# Shaping a minibinder against a helix-turn-helix regulator

An arginine lends its positive charge to one edge of a largely nonpolar site on this helix-turn-helix transcriptional regulator from Methylobacterium. A helical minibinder of 78 residues was varied against that site, with each design built from the running best and compared with it. All structures were modelled, and effects on binding were judged by computation rather than measurement.

Target: MDIELAARQLEALGNPTRLKVYRALAGAGREGLPVGELQRRVGIPASTLSHHLRRLIETGLAVQERQATTLLSRAVQPAMRSLVAFLAEGCGVD

Starting binder: SEDPIDIVANLFKRLFRILQLIARGKNEEAKRAFRDYLSLAKEFYESGGEEDEELAELLRSINQSAVELFEEVFEESQ

Predicted starting complex, target first:
């Protein structure tokens, strides 16, 4: 973890709609959610959801995976734990 | 009063700003930004945000890390 990645993750979470997307994925656990269920829980248009989900994926906070006929998205919980730990350790700044 | 999710998103945005200030060596500005962060974090609780247990737990974890960041970077332990 470096400060540039941490900053990108914080910026990605610094959007209310995108934070709602992340929270829905984190609450669903390791099994993740189909995109339709995620859309229903967040209550946003499909194109808007796709945009926010892409931003979370680009920073490593989420992943998307096709399993058979279903596209599943989930939070990368280890990435959030690394961010929290990095902040707690002073961001490597001396 | 503001929606708790909006407050938490703003807290993440402020931490992003604090990290940028630290990286640029602007420690006094970072200290002021951290005080503003704590004031906004208090507003989350005053807005009733604790009723959303998942959001409240996320914020508690981040707030604890933010305090530790402050102590590591700005505390003079000598």
């Amino acid at each position: 973890m470096d400060i540039e990645l941490a900053a990108r993750q914080l910026e990605a979470l610094g959007n209310p709609t995108r934070l709602k997307v992340y929270r829905a994925l984190a609450g669903a656990g390791r099994e993740g959610l189909p995109v339709g269920e995620l859309q229903r829980r967040v209550g946003i248009p499909a194109s808007t959801l796709s945009h926010h989900l892409r931003r979370l994926i680009e920073t490593g906070l989420a992943v998307q995976e096709r399993q058979a006929t279903t596209l599943l998205s989930r939070a990368v919980q280890p990435a959030m734990r690394s961010l929290v730990a990095f902040l707690a350790e002073g961001c490597g700044v001396d | 009063s503001e929606d708790p999710i909006d407050i938490v998103a703003n807290l993440f945005k402020r931490l992003f700003r604090i990290l940028q200030l630290i990286a640029r060596g602007k420690n006094e500005e970072a200290k002021r930004a951290f005080r503003d962060y704590l004031s906004l974090a208090k507003e989350f609780y005053e807005s009733g945000g604790e009723e959303d247990e998942e959001l409240a737990e996320l914020l508690r974890s981040i707030n604890q890390s933010a305090v530790e960041l402050f102590e590591e970077v700005f505390e003079e332990s000598q």

The binder's first helix lay along the target's N-terminal region, from I3 to K20. Its third helix ran from the target's arginine, R23, to the C-terminal stretch between M80 and C91.

## The edges of the interface

The first design carried E72D, shortening a glutamate in the binder's third helix that rested on the target's G90. It ranked level with the starting design, which remained the running best. The aspartate only grazed the target's A88, E89 and G90, suggesting that little depended on this peripheral contact.

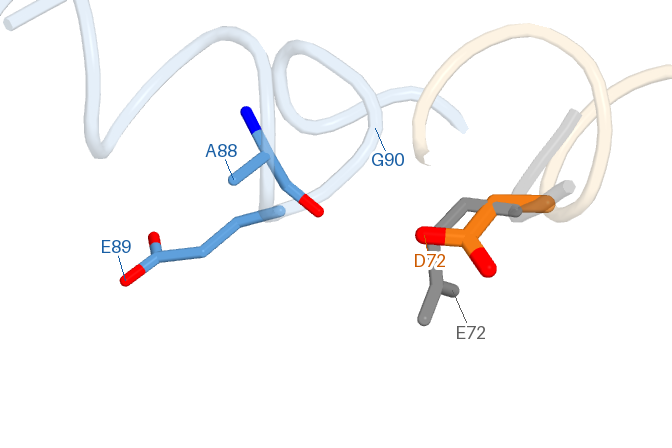
E72D beside the target's A88, E89 and G90, with the old side chain in gray, the new one in orange and target residues in blue. These views use one predicted model apiece and draw its polar contacts as dashes; the text goes by what most predictions agree on, which may be fewer bonds.

V8R and E68D came together, replacing a valine against the target's L19 and a glutamate against its A88. Computed binding fell sharply, and the model could not place the binder reliably. A long, charged arginine may have been poorly suited to a leucine surface, although its effect could not be separated from that of E68D.

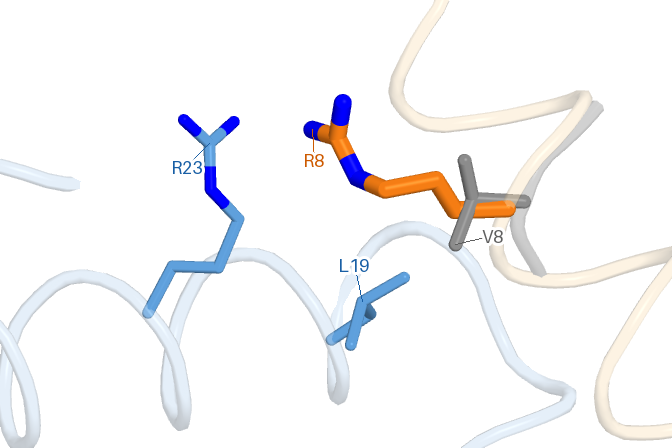
V8R with the target's L19 and R23.

V73I enlarged another binder residue lying on the target's G90. The design scored about the same as the running best and was not retained. The isoleucine met the target's V93 instead, while the binder's A9 lost touch with the target's G14, a rearrangement with no evident net benefit.

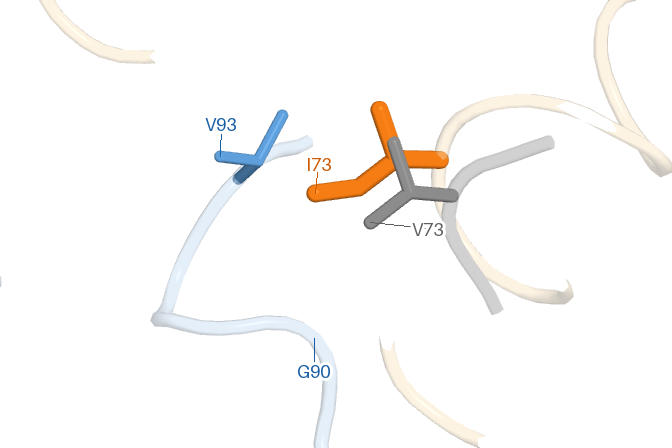
V73I near the target's G90 and V93.

## The target's turn and leucine surface

The binder's A9 sat against the turn formed by the target's G14, N15 and P16. With A9F, the design was predicted to bind far more weakly, and no dependable arrangement of the complex emerged. Glycine lets a neighboring helix approach the backbone closely, so a site that accommodated a methyl group probably had no room for a ring.

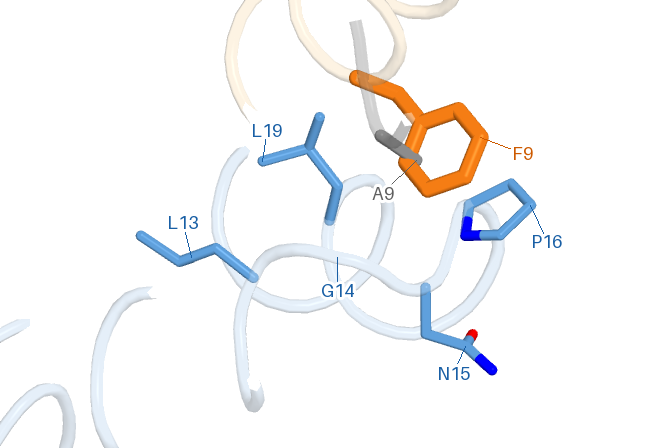
A9F at the target's turn of G14, N15 and P16, with L13 and L19.

Next, L15F altered a leucine touching the target's L10, while D52E lengthened a loop aspartate that formed a salt bridge with its R23. The pair ranked far lower and left the binder's position uncertain. Since D52E preserved the charge, crowding by the phenylalanine seemed the likelier cause, though neither substitution was tested alone.

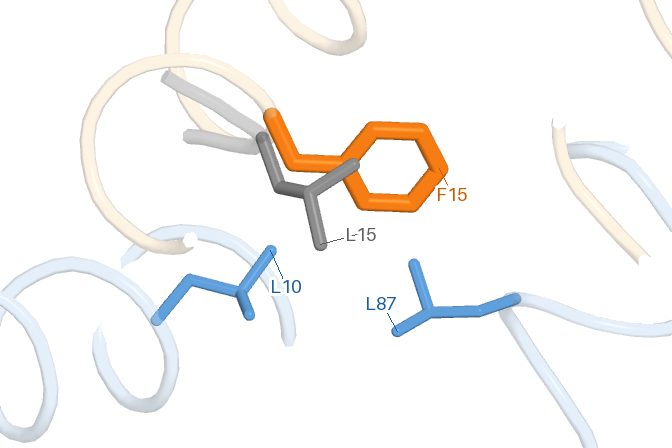
L15F with the target's L10 and L87.

In the third helix, S65E replaced a serine that hydrogen-bonded to the backbone of the target's V84 and lay against V84, L87 and A88. It was computed to be strongly unfavorable, with no trustworthy binding geometry. Glutamate would probably have forced a larger, charged group against nonpolar side chains, away from water and without a compensating partner.

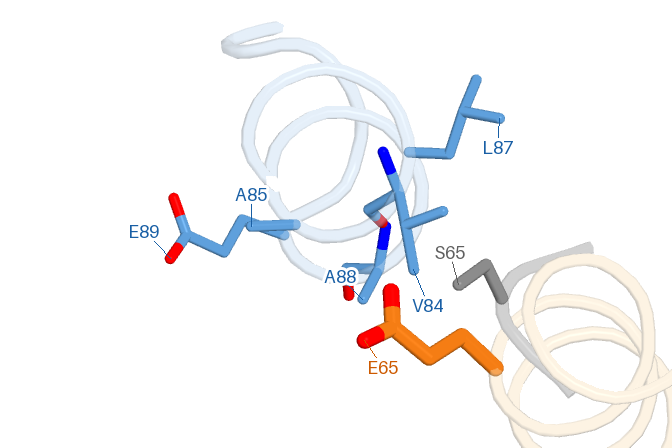
S65E laid onto the earlier design's pose, beside the target's V84, L87 and A88.

A9Y and S65V then changed both the alanine at the target's G14–P16 turn and the serine against its V84, L87 and A88. This design scored far below the running best and could not be positioned with confidence. Tyrosine plausibly met the same obstruction as phenylalanine, so the result said little about valine at position 65.

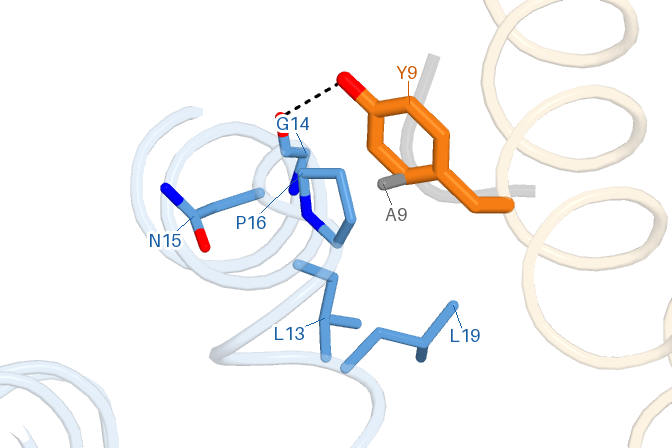
A9Y facing the target's G14, N15 and P16, with L13 and L19.

L15I exchanged the binder's leucine against the target's L10 for its isomer. Computed binding went down, and the modelled complex became unreliable. Isoleucine is similarly hydrophobic but branches closer to the backbone, which suggested that shape mattered here. The earlier result with phenylalanine was consistent with that reading. The starting design was still the running best.

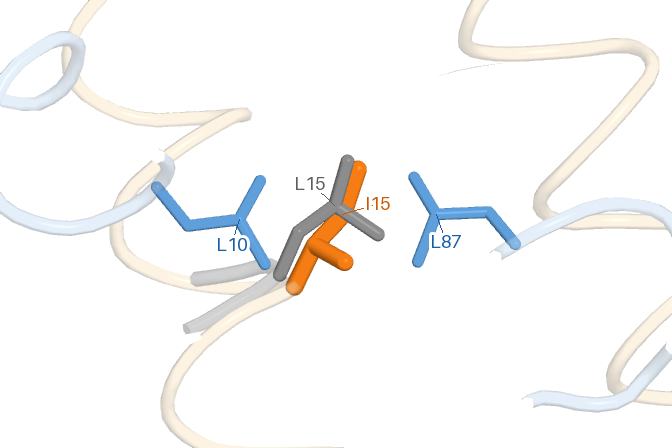
L15I with the target's L10 and L87.

## Along the target's N-terminal helices

F16S removed an aromatic ring that lay across the target's A7, L10 and E11. The design was predicted to bind much more tightly and became the running best. Serine kept those neighbors and added a hydrogen bond to the backbone of A7. Elsewhere, the binder's L19, I22 and I62 gained contact with the target's A7, I3 and L10, respectively, while the binder's L69 left the target's L87. The ring had probably held the helices apart, and the smaller residue let them settle together.

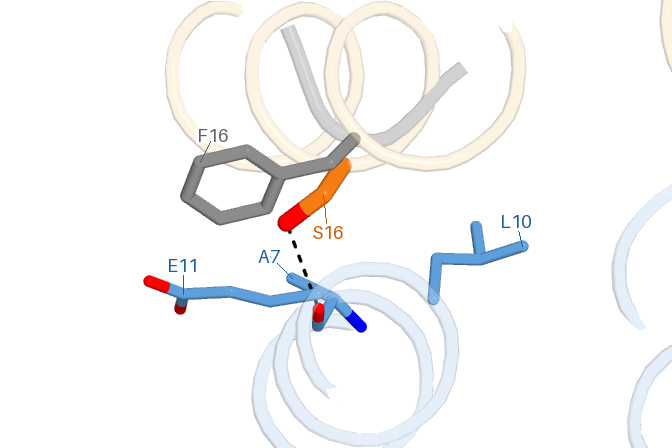
F16S against the target's A7, L10 and E11.

On this background, A9V and A23V enlarged the alanines facing the target's G14–P16 turn and its I3. The design ranked much lower. Both valines kept the old contacts, and V9 also reached the target's L19. Despite some gains elsewhere, the binder's F12 and I62 lost the target's L10, and its D6 lost the target's P16. The added bulk may have shifted the binder; A9F made position 9 the stronger suspect, without excluding position 23.

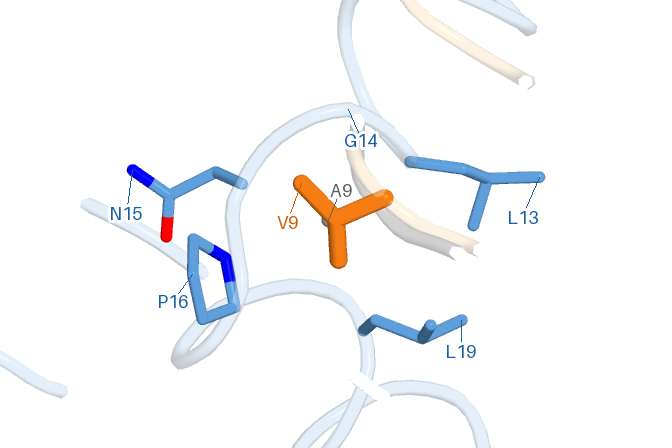
A9V beside the target's G14, N15, P16, L13 and L19.

I5D and D6E changed the beginning of the binder's first helix, where I5 touched the target's L19 and K20 and D6 touched its P16. Computed binding was essentially unchanged, and the pair was not kept. E6 stayed on P16, while D5 gave up L19, retained K20 and formed a salt bridge with R23. The binder's D3 also paired with the target's K20, but its I62 lost the target's L10. New charge pairs may merely have offset lost nonpolar packing.

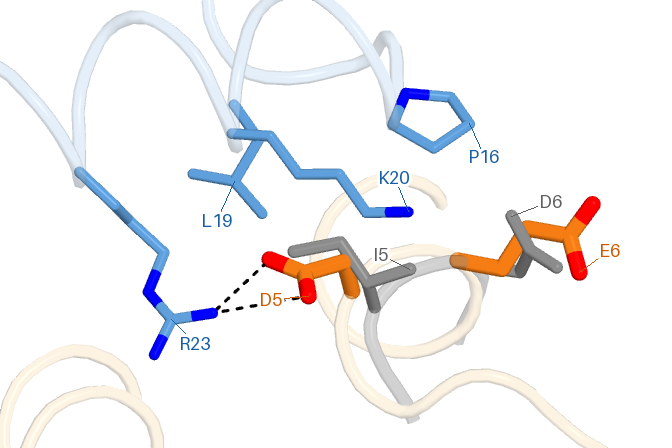
I5D and D6E with the target's P16, L19, K20 and R23.

## The binder's third helix and the central contacts

L55Q replaced a leucine that only brushed the target's L19 and R23, and L69I replaced one resting on its G90 and C91. The combination was computed to be unfavorable. Q55 lay against R23, and I69 shifted to the target's A88. The binder also lost the hydrogen bond from S65 and the contact of I62 with the target's L10. Together these changes suggested a displaced third helix, though either substitution could have been responsible.

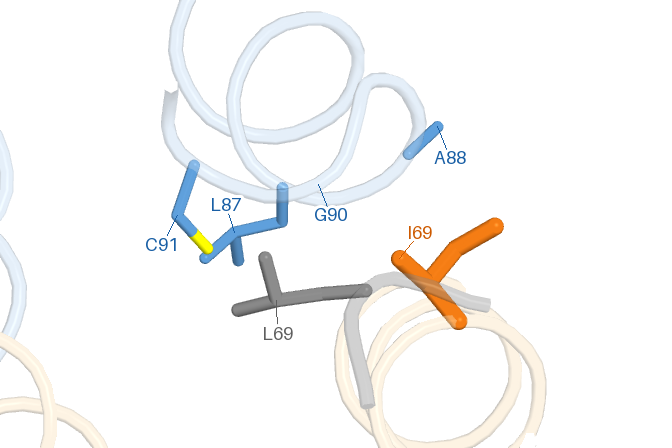
L69I near the target's L87, A88, G90 and C91.

F12L and L19H altered two large nonpolar binder residues. F12 touched the target's L10, L13 and L19, while the binder's own L19 lay among the target's I3, A6, A7, L10, L87 and C91. Predicted binding was far weaker, and no convincing complex was obtained. Placing polar histidine in such a hydrophobic pocket was probably costly, and the loss of the phenylalanine ring may have added to the penalty.

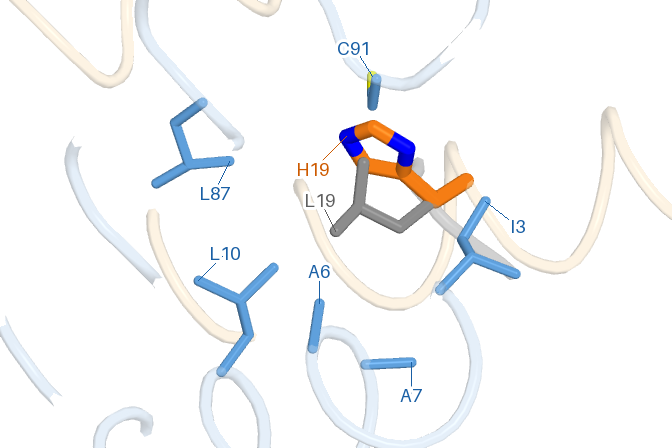
L19H among the target's I3, A6, A7, L10, L87 and C91.

R17H changed a binder residue with no persistent target contact. It was paired with S65P, at the serine that hydrogen-bonded to the target's V84 and touched L87 and A88. The design scored above the running best and took its place, carrying both substitutions forward with F16S. H17 likewise made no lasting contact, while P65 lay on L87 and A88 without the hydrogen bond. The binder's K13, L55 and I62 gained contact with the target's G14, R23 and M80, respectively. Proline often disrupts helices, but its compact, nonpolar ring may have suited this patch better than serine or glutamate. A contribution from R17H could not be excluded.

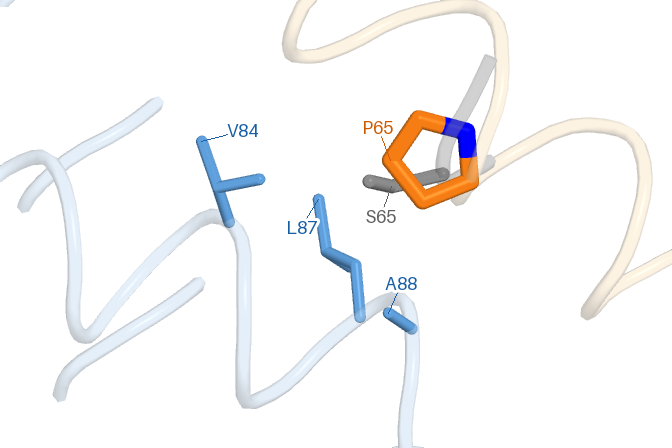
S65P beside the target's V84, L87 and A88.

F12L was then made alone, at the phenylalanine spanning the target's L10, L13 and L19. It ranked lower. Leucine retained L13 and L19 but no longer reached L10, which the binder's I62 also lost. The ring's breadth seemed necessary to cover this leucine cluster. The decline was milder than with L19H present, hinting that histidine had added to the earlier loss, although the backgrounds differed.

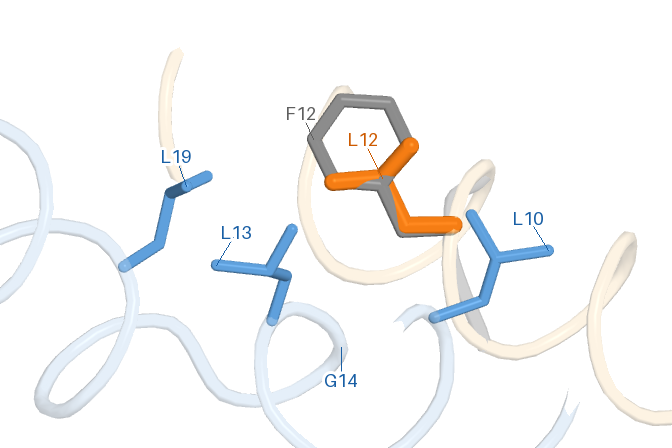
F12L with the target's L10, L13, G14 and L19.

L55D and V73M replaced a leucine now resting on the target's R23 and a valine that no longer touched the target consistently. Computed binding went down. D55 formed a salt bridge with R23, M73 reached the target's V93, and the binder's L58 met the target's Y22, but the binder's F12 lost the target's L10. Gains at the rim apparently did not compensate for poorer central packing, and the cost could not be assigned to one substitution.

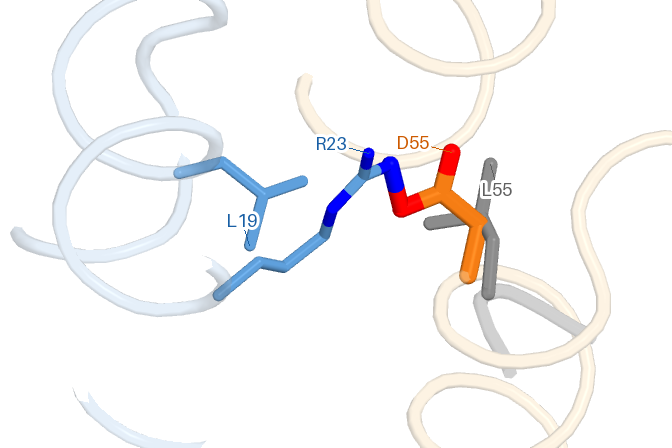
L55D near the target's L19 and R23.

A9V was combined with L19H, changing the alanine at the target's G14–P16 turn and the leucine against its I3, A6, A7 and L87. The design scored far below the running best, with the binder's placement unresolved. Each substitution had already appeared in a strongly unfavorable pair. Crowding at the turn and burial of a polar ring were both plausible causes, but neither was isolated.

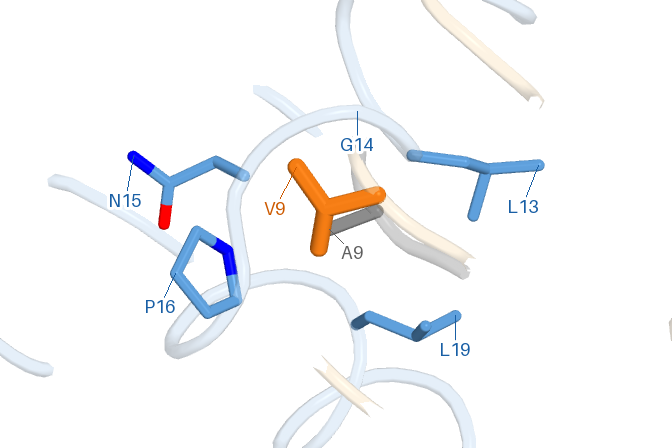
A9V at the target's G14, N15 and P16, flanked by L13 and L19.

## The rim and the outer surface

A23S added a hydroxyl to the alanine touching the target's I3, while S77N changed a binder loop residue with no regular target contact. The design ranked about equal to the running best and was not adopted. S23 kept I3 and hydrogen-bonded to the target's E4, while N77 remained unengaged. A bond this near the rim probably competed with water and so offered little.

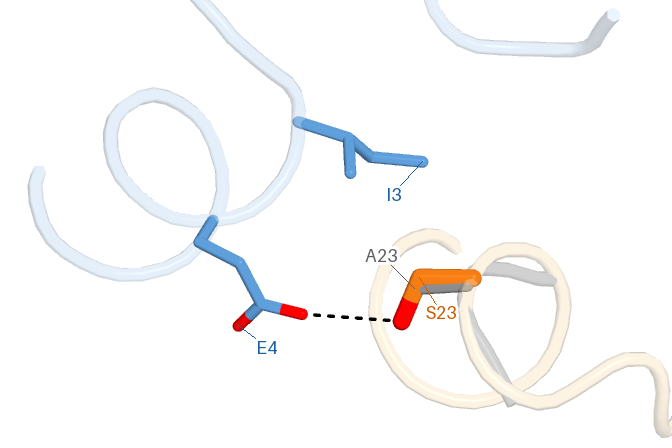
A23S with the target's I3 and E4.

E29Q removed a charge from the binder's second helix, at a position without sustained target contact. Predicted binding stayed much the same, and the running best was unchanged. The glutamine also stayed clear of the target, consistent with a position outside the interface.

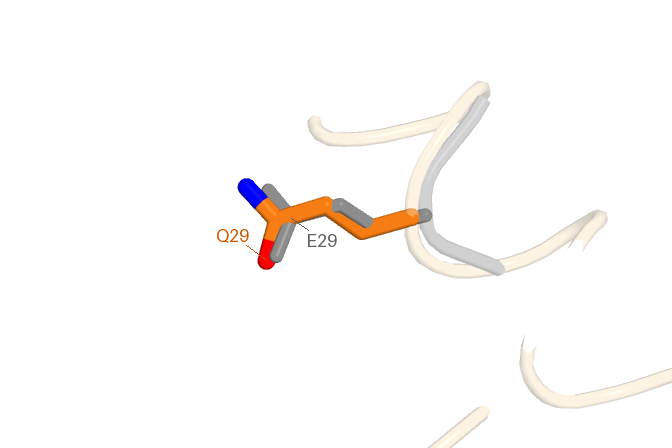
E29Q, with no target residue close enough to be drawn.

## What the target asks of a binder

The best design overall carried F16S, R17H and S65P. It ranked far higher than the starting design, and its interface was predicted with confidence.

Final binder: SEDPIDIVANLFKRLSHILQLIARGKNEEAKRAFRDYLSLAKEFYESGGEEDEELAELLRSINQPAVELFEEVFEESQ

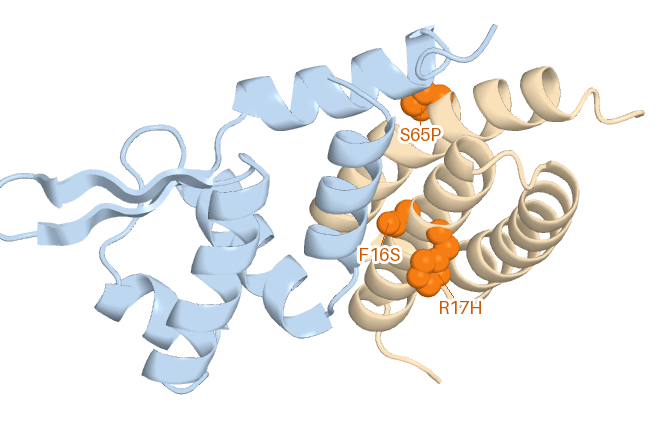
The final complex, with the target in pale blue, the binder in pale orange and side chains that differ from the start as orange spheres.

The predictions favored a closely fitted, nonpolar center around the target's L10. On the binder, this meant a broad aromatic ring at position 12, leucine at 15, and an aliphatic residue at 19 against the target's I3, A6, A7 and L87. The binder's I62 supported this center by touching the target's L10 and M80, although it was never varied.

Small side chains were favored where the chains approached closely: alanine at binder position 9, against the target's G14–P16 turn, and serine at 16, where it could bond to the backbone of the target's A7. Position 65 appeared to suit a compact, uncharged residue against the target's L87 and A88, with proline supported only alongside R17H. The binder's V8, L55 and L69 were best left in place, on the evidence of paired substitutions.

At the rim, the binder's D52 and E54 paired with the target's R23, but designs that added further salt bridges or hydrogen bonds around the edge brought no computed gain. The predictions argued against bulk at positions 9 and 16, charge at 65, a smaller residue at 12, isoleucine at 15 and, less directly, histidine at 19.